Side-chain changes in a minibinder against a bacterial pleckstrin homology domain

The target is a bacterial pleckstrin homology domain-containing protein from Actinomycetes.

Target sequence: MADIRLTDGHLEVALTRREKIAGLLGDLRVPVAAIGHVDVVDNAFDAVRGLRAPGLAIPGLTRVGTWRGRGRRTFVVARAGQPALVVDLEGQRYDRLVLSTTDAASLRDRLRAAVR

Starting binder sequence: ERYFRNFDLDDDERRDFFRMLRREGISARELYRMLRRIARENGAEGHLREAQRLARRYKRFAEEADEDEDEFD

All structures, and all verdicts on whether binding rises, falls or holds, come from computation rather than measurement.

The first trial introduces p.Arg5Phe and p.Asp10Phe into the binder's N-terminal loop. Arg5 lies against the like-charged target Arg52, while Asp10 forms a salt bridge with target Arg73. Predicted binding is stronger, and both changes are kept. Phe5 rests on target Ala22, Gly55 and Leu56, Phe10 lies along target Arg68, and binder Phe4 gains a backbone hydrogen bond to target Ala57. Relief of charge repulsion and added nonpolar contact may both contribute.

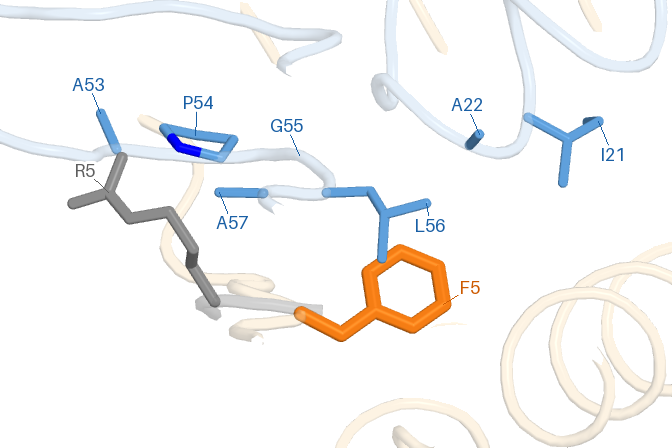
The p.Arg5Phe site near target Ala22, Gly55 and Leu56, with the old side chain gray, the new one orange and target residues blue. Each close-up shows one of several predicted models, with close polar atoms joined by dashes; the text goes by what most predictions agree on, which may be fewer bonds.

The next trial combines p.Phe7His, p.Arg23Lys and p.Ile38Val. Phe7 contacts target Leu24, Arg23 grazes target Asp27, and Ile38, in the second helix, covers target Arg18, Ile21 and Ala22. The calculation disfavors the set. His7 leaves Leu24, Lys23 finds no lasting partner, and the shorter Val38 retains only Ala22, suggesting a loss of hydrophobic coverage.

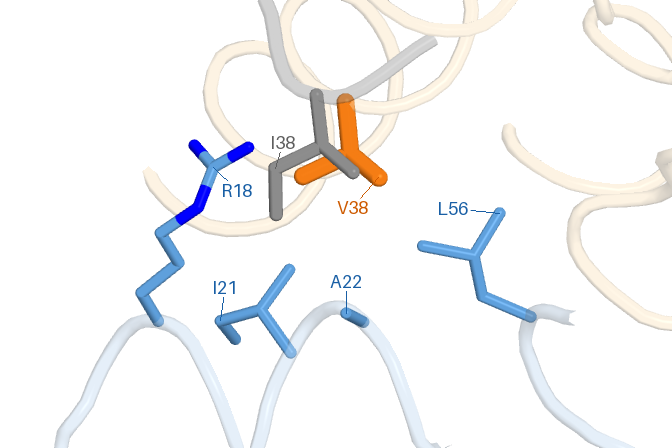
The p.Ile38Val site with target Arg18, Ile21, Ala22 and Leu56.

Trial 3 tests p.Phe10His, p.Glu13Asp and p.Glu24Trp. Phe10 touches target Arg68, while the first-helix glutamates form salt bridges, Glu13 with target Arg68 and Arg73 and Glu24 with target Arg17 and Lys20. This is a much poorer predicted binder. His10 and Asp13 keep their partners, but Trp24 lies against the basic residues without balancing their charge, and binder Asp8 loses its backbone hydrogen bond to Arg68. Either loss could contribute.

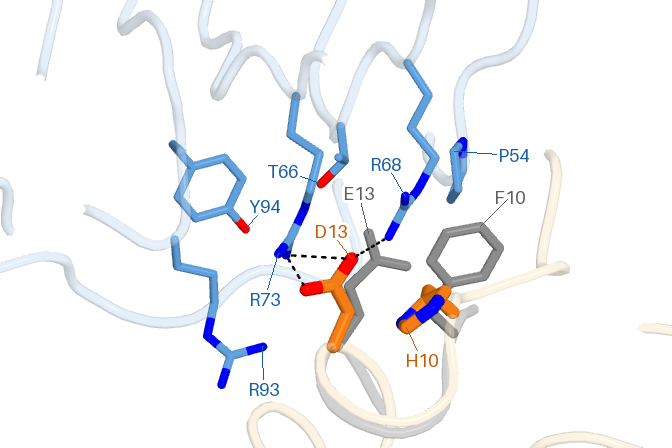
The p.Glu13Asp and p.Phe10His sites near target Arg68, Arg73 and Arg93.

In trial 4, p.Phe7Leu and p.Leu21Ile alter residues that respectively contact target Leu24 and brush target Ile21. By the model, the variant is far less likely to bind. Both replacements keep those contacts, although binder Leu31 separates from target Ile21 and binder Ile38 from target Arg18. The contacts do not readily explain so large an effect.

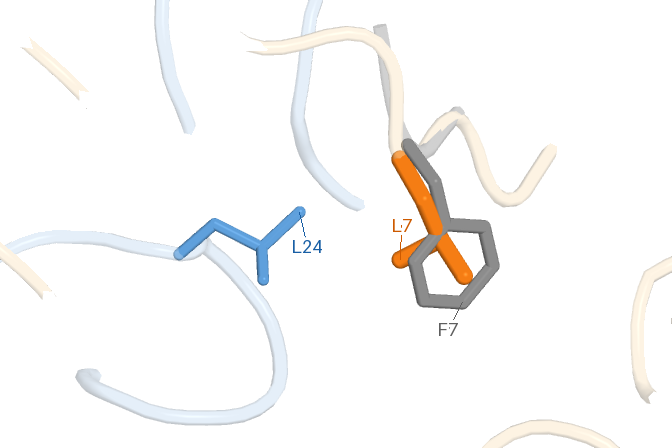
The p.Phe7Leu site beside target Leu24.

Trial 5 brings together p.Phe4Tyr, p.Glu13Ser and p.Asp16Glu. Phe4 touches target Arg52 and bonds through its backbone to target Ala57; Glu13 pairs with target Arg68 and Arg73, and Asp16 with target Arg93. The combination is expected to hurt considerably. Tyr4 preserves the old contacts, but Ser13 and Glu16 both meet Arg93 without forming salt bridges. Lost charge pairing is the likeliest cause.

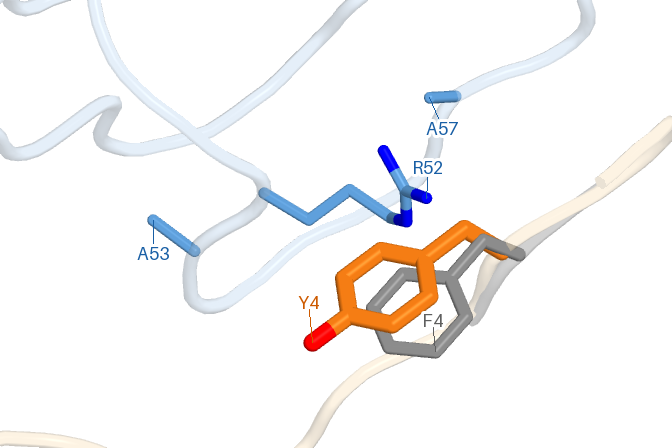
The p.Phe4Tyr site with target Arg52, Ala53 and Ala57.

Trial 6 alters the N-terminal loop through p.Arg2Trp, p.Asn6Asp and p.Leu9Ile. Arg2 skims target Pro59, Asn6 lies on target Ala53 and Pro54 with a backbone hydrogen bond to Gly55, and Leu9 touches target Leu24 and Pro54. Predicted binding is much weaker. Trp2 reaches target Leu56 and Ile9 keeps both partners, but Asp6 disengages. A charge may be unwelcome where the two backbones pair.

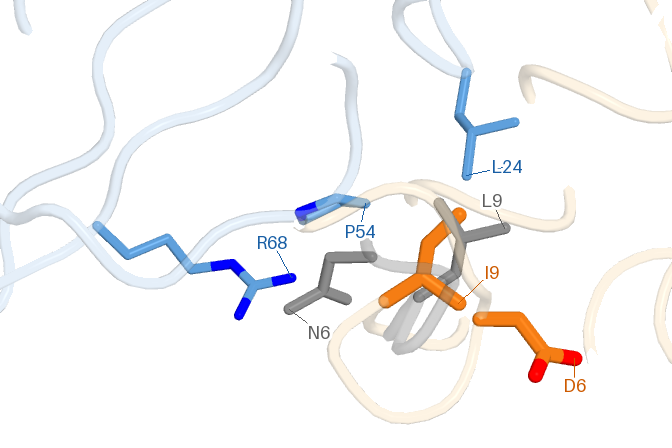
The p.Asn6Asp and p.Leu9Ile sites near target Leu24, Pro54 and Arg68, with the old binder superposed on the new pose.

Trial 7 comprises p.Arg2His, p.Asn42Phe and p.Leu54Phe. Arg2 only approaches target Pro59, Asn42 in the second helix meets target Ile58, and Leu54 in the third brushes target Leu24. The calculation favors this variant, which becomes the best design so far. His2 settles on Pro59, Phe54 engages Leu24, and Phe42 spans target Leu56, Ile58 and Leu61. An aromatic ring plausibly suits that aliphatic patch better than an amide, though no change is tested alone.

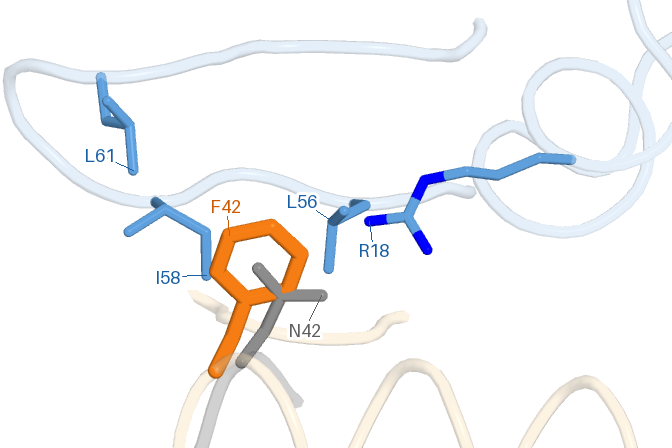
The p.Asn42Phe site with target Arg18, Leu56, Ile58 and Leu61.

To this design, trial 8 adds p.Phe17Gln, p.Leu21Ile and p.Glu41Phe. Phe17, in the first helix, covers target Ile21, Leu24 and Leu25; Leu21 grazes target Ile21; and Glu41 pairs with target Arg18. The result is far less likely to bind, by the model. No reliable arrangement of the complex emerges, so new contacts cannot be assigned. Placing a polar residue on a hydrophobic patch, removing a salt bridge and repeating the Ile21 substitution of trial 4 are all possible causes.

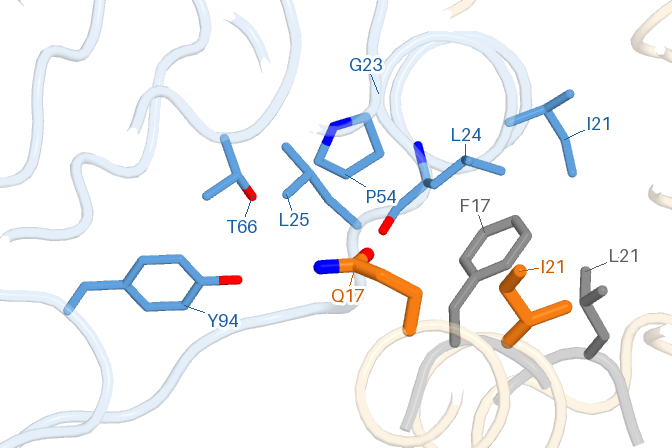
The p.Phe17Gln and p.Leu21Ile sites near target Ile21, Leu24 and Leu25.

Trial 9 consists of p.His2Phe, p.Leu9Phe and p.Asp12Glu. His2 contacts target Pro59, Leu9 sits between target Leu24 and Pro54, and Asp12 bridges target Arg73 and Arg93. These changes are expected to hurt. Phe9 keeps its partners, but Phe2 drifts free and Glu12 merely brushes Arg73. The longer acid may place its charge poorly between the arginines.

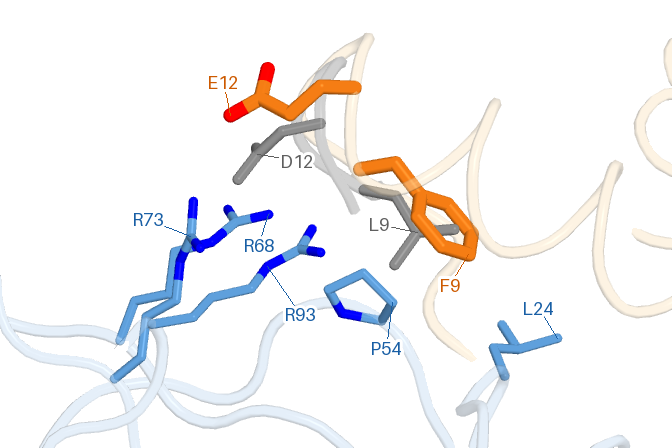
The p.Leu9Phe and p.Asp12Glu sites with target Leu24, Pro54, Arg68, Arg73 and Arg93.

Trial 10 applies p.Leu9Gln, p.Met34Phe and p.Glu41Met. Leu9 lies on target Leu24 and Pro54, Met34 in the second helix touches target Arg17 and Ile21, and Glu41 pairs with target Arg18. The variant is strongly disfavored by the calculation, which cannot place it on the target with any certainty. As in trial 8, a hydrophobic contact turns polar while the acid at position 41 disappears, so those effects cannot be separated from each other or from the bulk of Phe34.

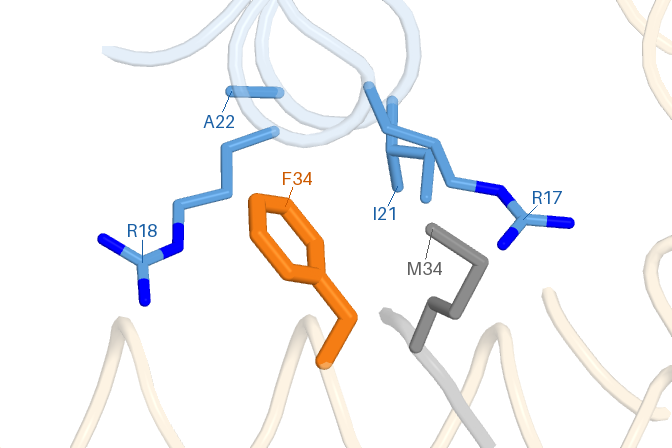
The p.Met34Phe site with target Arg17, Arg18, Ile21 and Ala22.

In trial 11 the changes are p.Tyr3Ala, p.Ala44Leu and p.Glu50Arg. Tyr3 rests against target Arg52, whereas the other two residues, in the third helix, make no persistent contact. This is a better predicted binder, and all three changes are carried forward. Ala3 meets target Ile58, binder Phe4 shifts onto target Ala53 and Ala57, and Leu44 lightly touches target Leu56 and Ile58. Arg50 remains unengaged. A better-seated N-terminal loop may account for the gain.

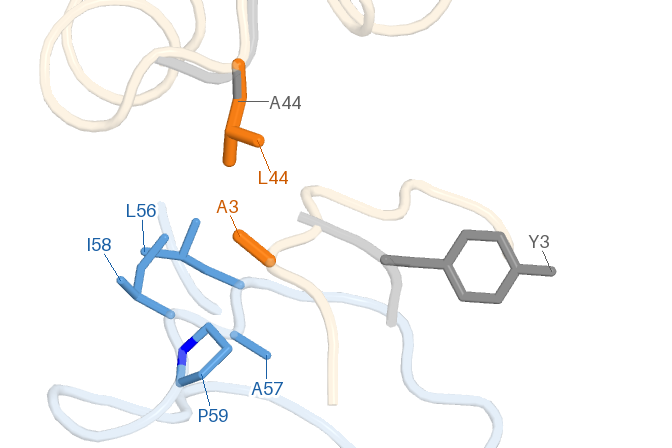
The p.Tyr3Ala and p.Ala44Leu sites near target Leu56, Ala57 and Ile58, with the old binder superposed on the new pose.

Trial 12 introduces p.Glu1Tyr, p.His2Met and p.Ile26Met. The first two residues now only skim target Pro59, with His2 also near Ala57, and Ile26 follows the first helix and touches target Arg17. Predicted binding is essentially unchanged, so the best design so far stands. Tyr1 contacts Pro59 and hydrogen-bonds to target Arg63, Met2 remains peripheral, and Met26 adds target Ile21. Extra contacts at these margins appear to offer little.

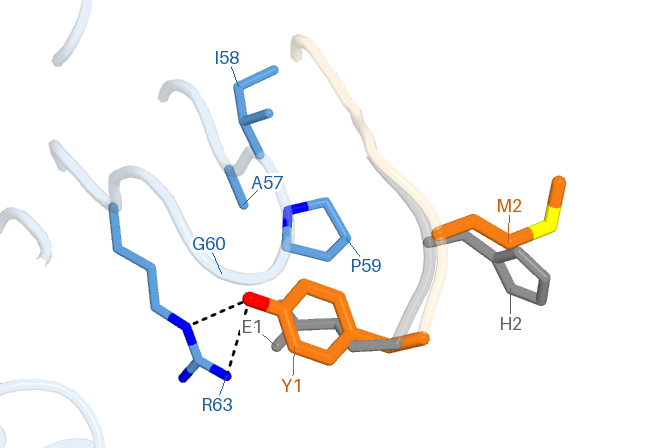
The p.Glu1Tyr and p.His2Met sites near target Ala57, Pro59 and Arg63.

Trial 13 joins p.Phe4Tyr, p.Phe10Ser and p.Leu35Met. Phe4 touches target Ala53, Ala57 and Trp67, Phe10 lies along target Arg68, and Leu35 meets target Ile21. The calculation shows no clear preference, and the changes are not kept. Tyr4 retains the backbone bond to Ala57 and adds a hydrogen bond to the Ala53 backbone, while Ser10 and Met35 make only light contact. The ring at position 10 thus seems dispensable, and the decline in trial 5 more probably arose at position 13 or 16.

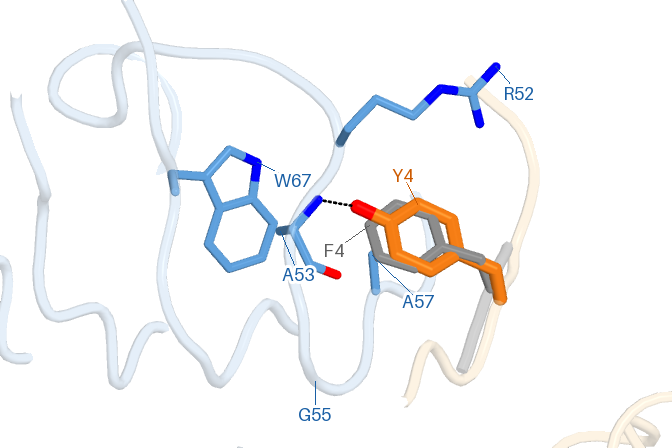
The p.Phe4Tyr site with target Ala53, Ala57 and Trp67.

Trial 14 pairs p.Ala3Arg, at the contact with target Ile58, and p.Leu9Val, at the contact with target Leu24 and Pro54. The variant is about as likely to bind, by the model, and is set aside. Both replacements keep their partners. Position 9 apparently accepts a smaller, beta-branched side chain, which makes Ile9 a less likely cause of the result in trial 6.

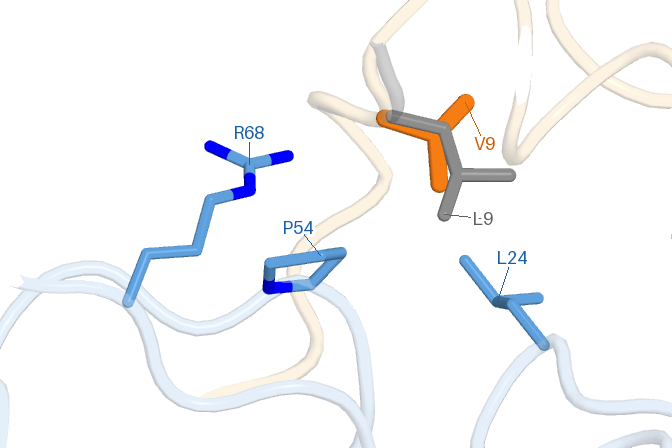
The p.Leu9Val site with target Leu24, Pro54 and Arg68.

In trial 15, p.Gly46Arg, p.Ala65Asn and p.Asp66Gly replace third-helix residues that have no regular contact with the target. They are expected neither to help nor to hurt, and are not retained. The new residues also stay clear of the interface, which probably explains their neutrality.

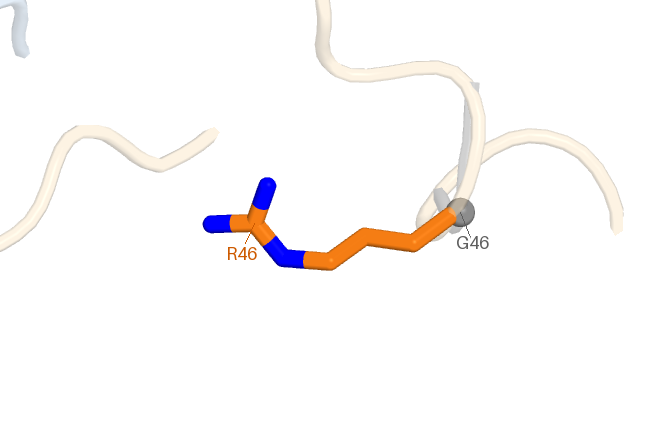
The p.Gly46Arg site, with no target residue close enough to be drawn.

Trial 16 tests p.Glu1Asp, p.Glu13Met and p.Glu24Thr. Glu1 brushes target Pro59, Glu13 pairs with target Arg68 and Arg73, and Glu24 with target Arg17 and Lys20. Predicted binding is far weaker. Asp1 behaves as before, but Thr24 loses contact, and Met13 lies against target Thr66, Arg73 and Tyr94 without salt bridges. Nonpolar contact seems a poor substitute for charge pairing, although the two losses are not separated.

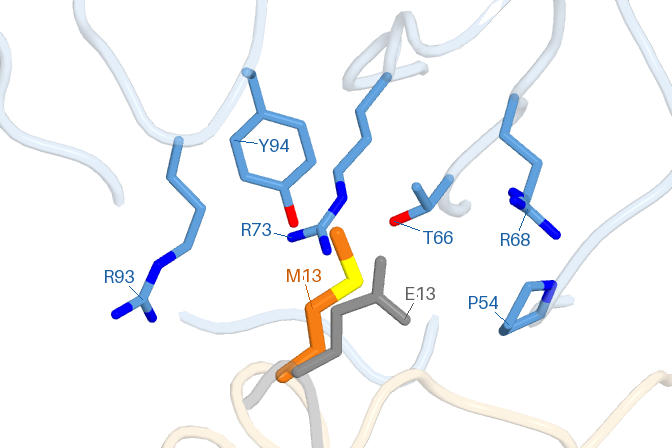
The p.Glu13Met site with target Thr66, Arg68, Arg73 and Tyr94.

Trial 17 makes p.Phe5Met, p.Arg37Glu and p.His47Tyr. Phe5 covers target Ala22, Gly55 and Leu56, while Arg37 and His47 have no lasting target partner. The variant is a comparable predicted binder and is not adopted. Met5 only grazes Gly55 and Leu56, and the other two remain unengaged. The gain in trial 1 may therefore owe more to removing the original charged residues than to the aromatic rings.

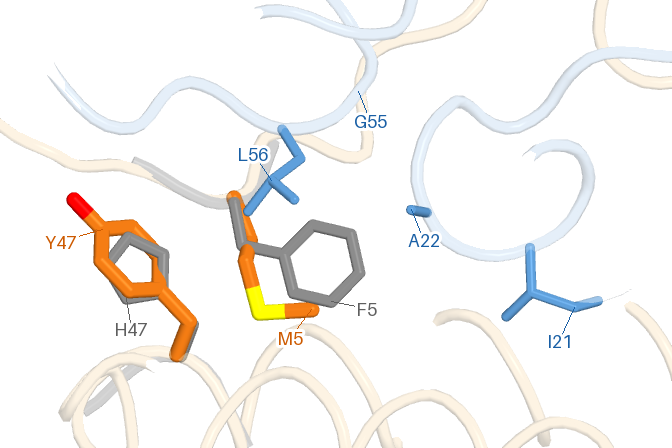
The p.Phe5Met and p.His47Tyr sites, with target Ile21, Ala22, Gly55 and Leu56.

The best design overall is that of trial 11, which carries p.Arg2His, p.Tyr3Ala, p.Arg5Phe, p.Asp10Phe, p.Asn42Phe, p.Ala44Leu, p.Glu50Arg and p.Leu54Phe. It is a far better predicted binder than the starting design, and its interface is modelled with confidence.

Final binder sequence: EHAFFNFDLFDDERRDFFRMLRREGISARELYRMLRRIAREFGLEGHLRRAQRFARRYKRFAEEADEDEDEFD

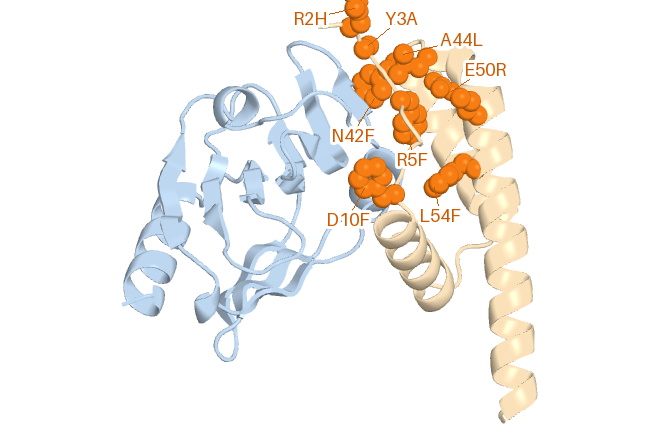
The final complex, with the target pale blue, the binder pale orange and side chains that differ from the start as orange spheres.

Although every trial combines several changes, the predictions consistently favor hydrophobic coverage flanked by acids. Binder Phe7, Leu9, Phe17, Met34, Ile38 and Phe54 cover the surface around target Ile21 and Leu24, and Phe42 covers target Leu56, Ile58 and Leu61. The N-terminal loop pairs its backbone with target Gly55 and Ala57, best with Asn at binder position 6, Phe or Tyr at 4, and a nonpolar residue at 5. Binder Asp12, Glu13 and Asp16 meet target Arg68, Arg73 and Arg93, while binder Glu24, Glu30 and Glu41 meet target Arg17, Lys20 and Arg18.

The predictions disfavor sets of changes that remove these acids or alter their length, put polar residues at binder positions 7, 9 or 17, shrink Phe7 or Ile38, or replace Leu21 with isoleucine. They leave more freedom at binder positions 1, 3 and 10 and at third-helix positions away from the target.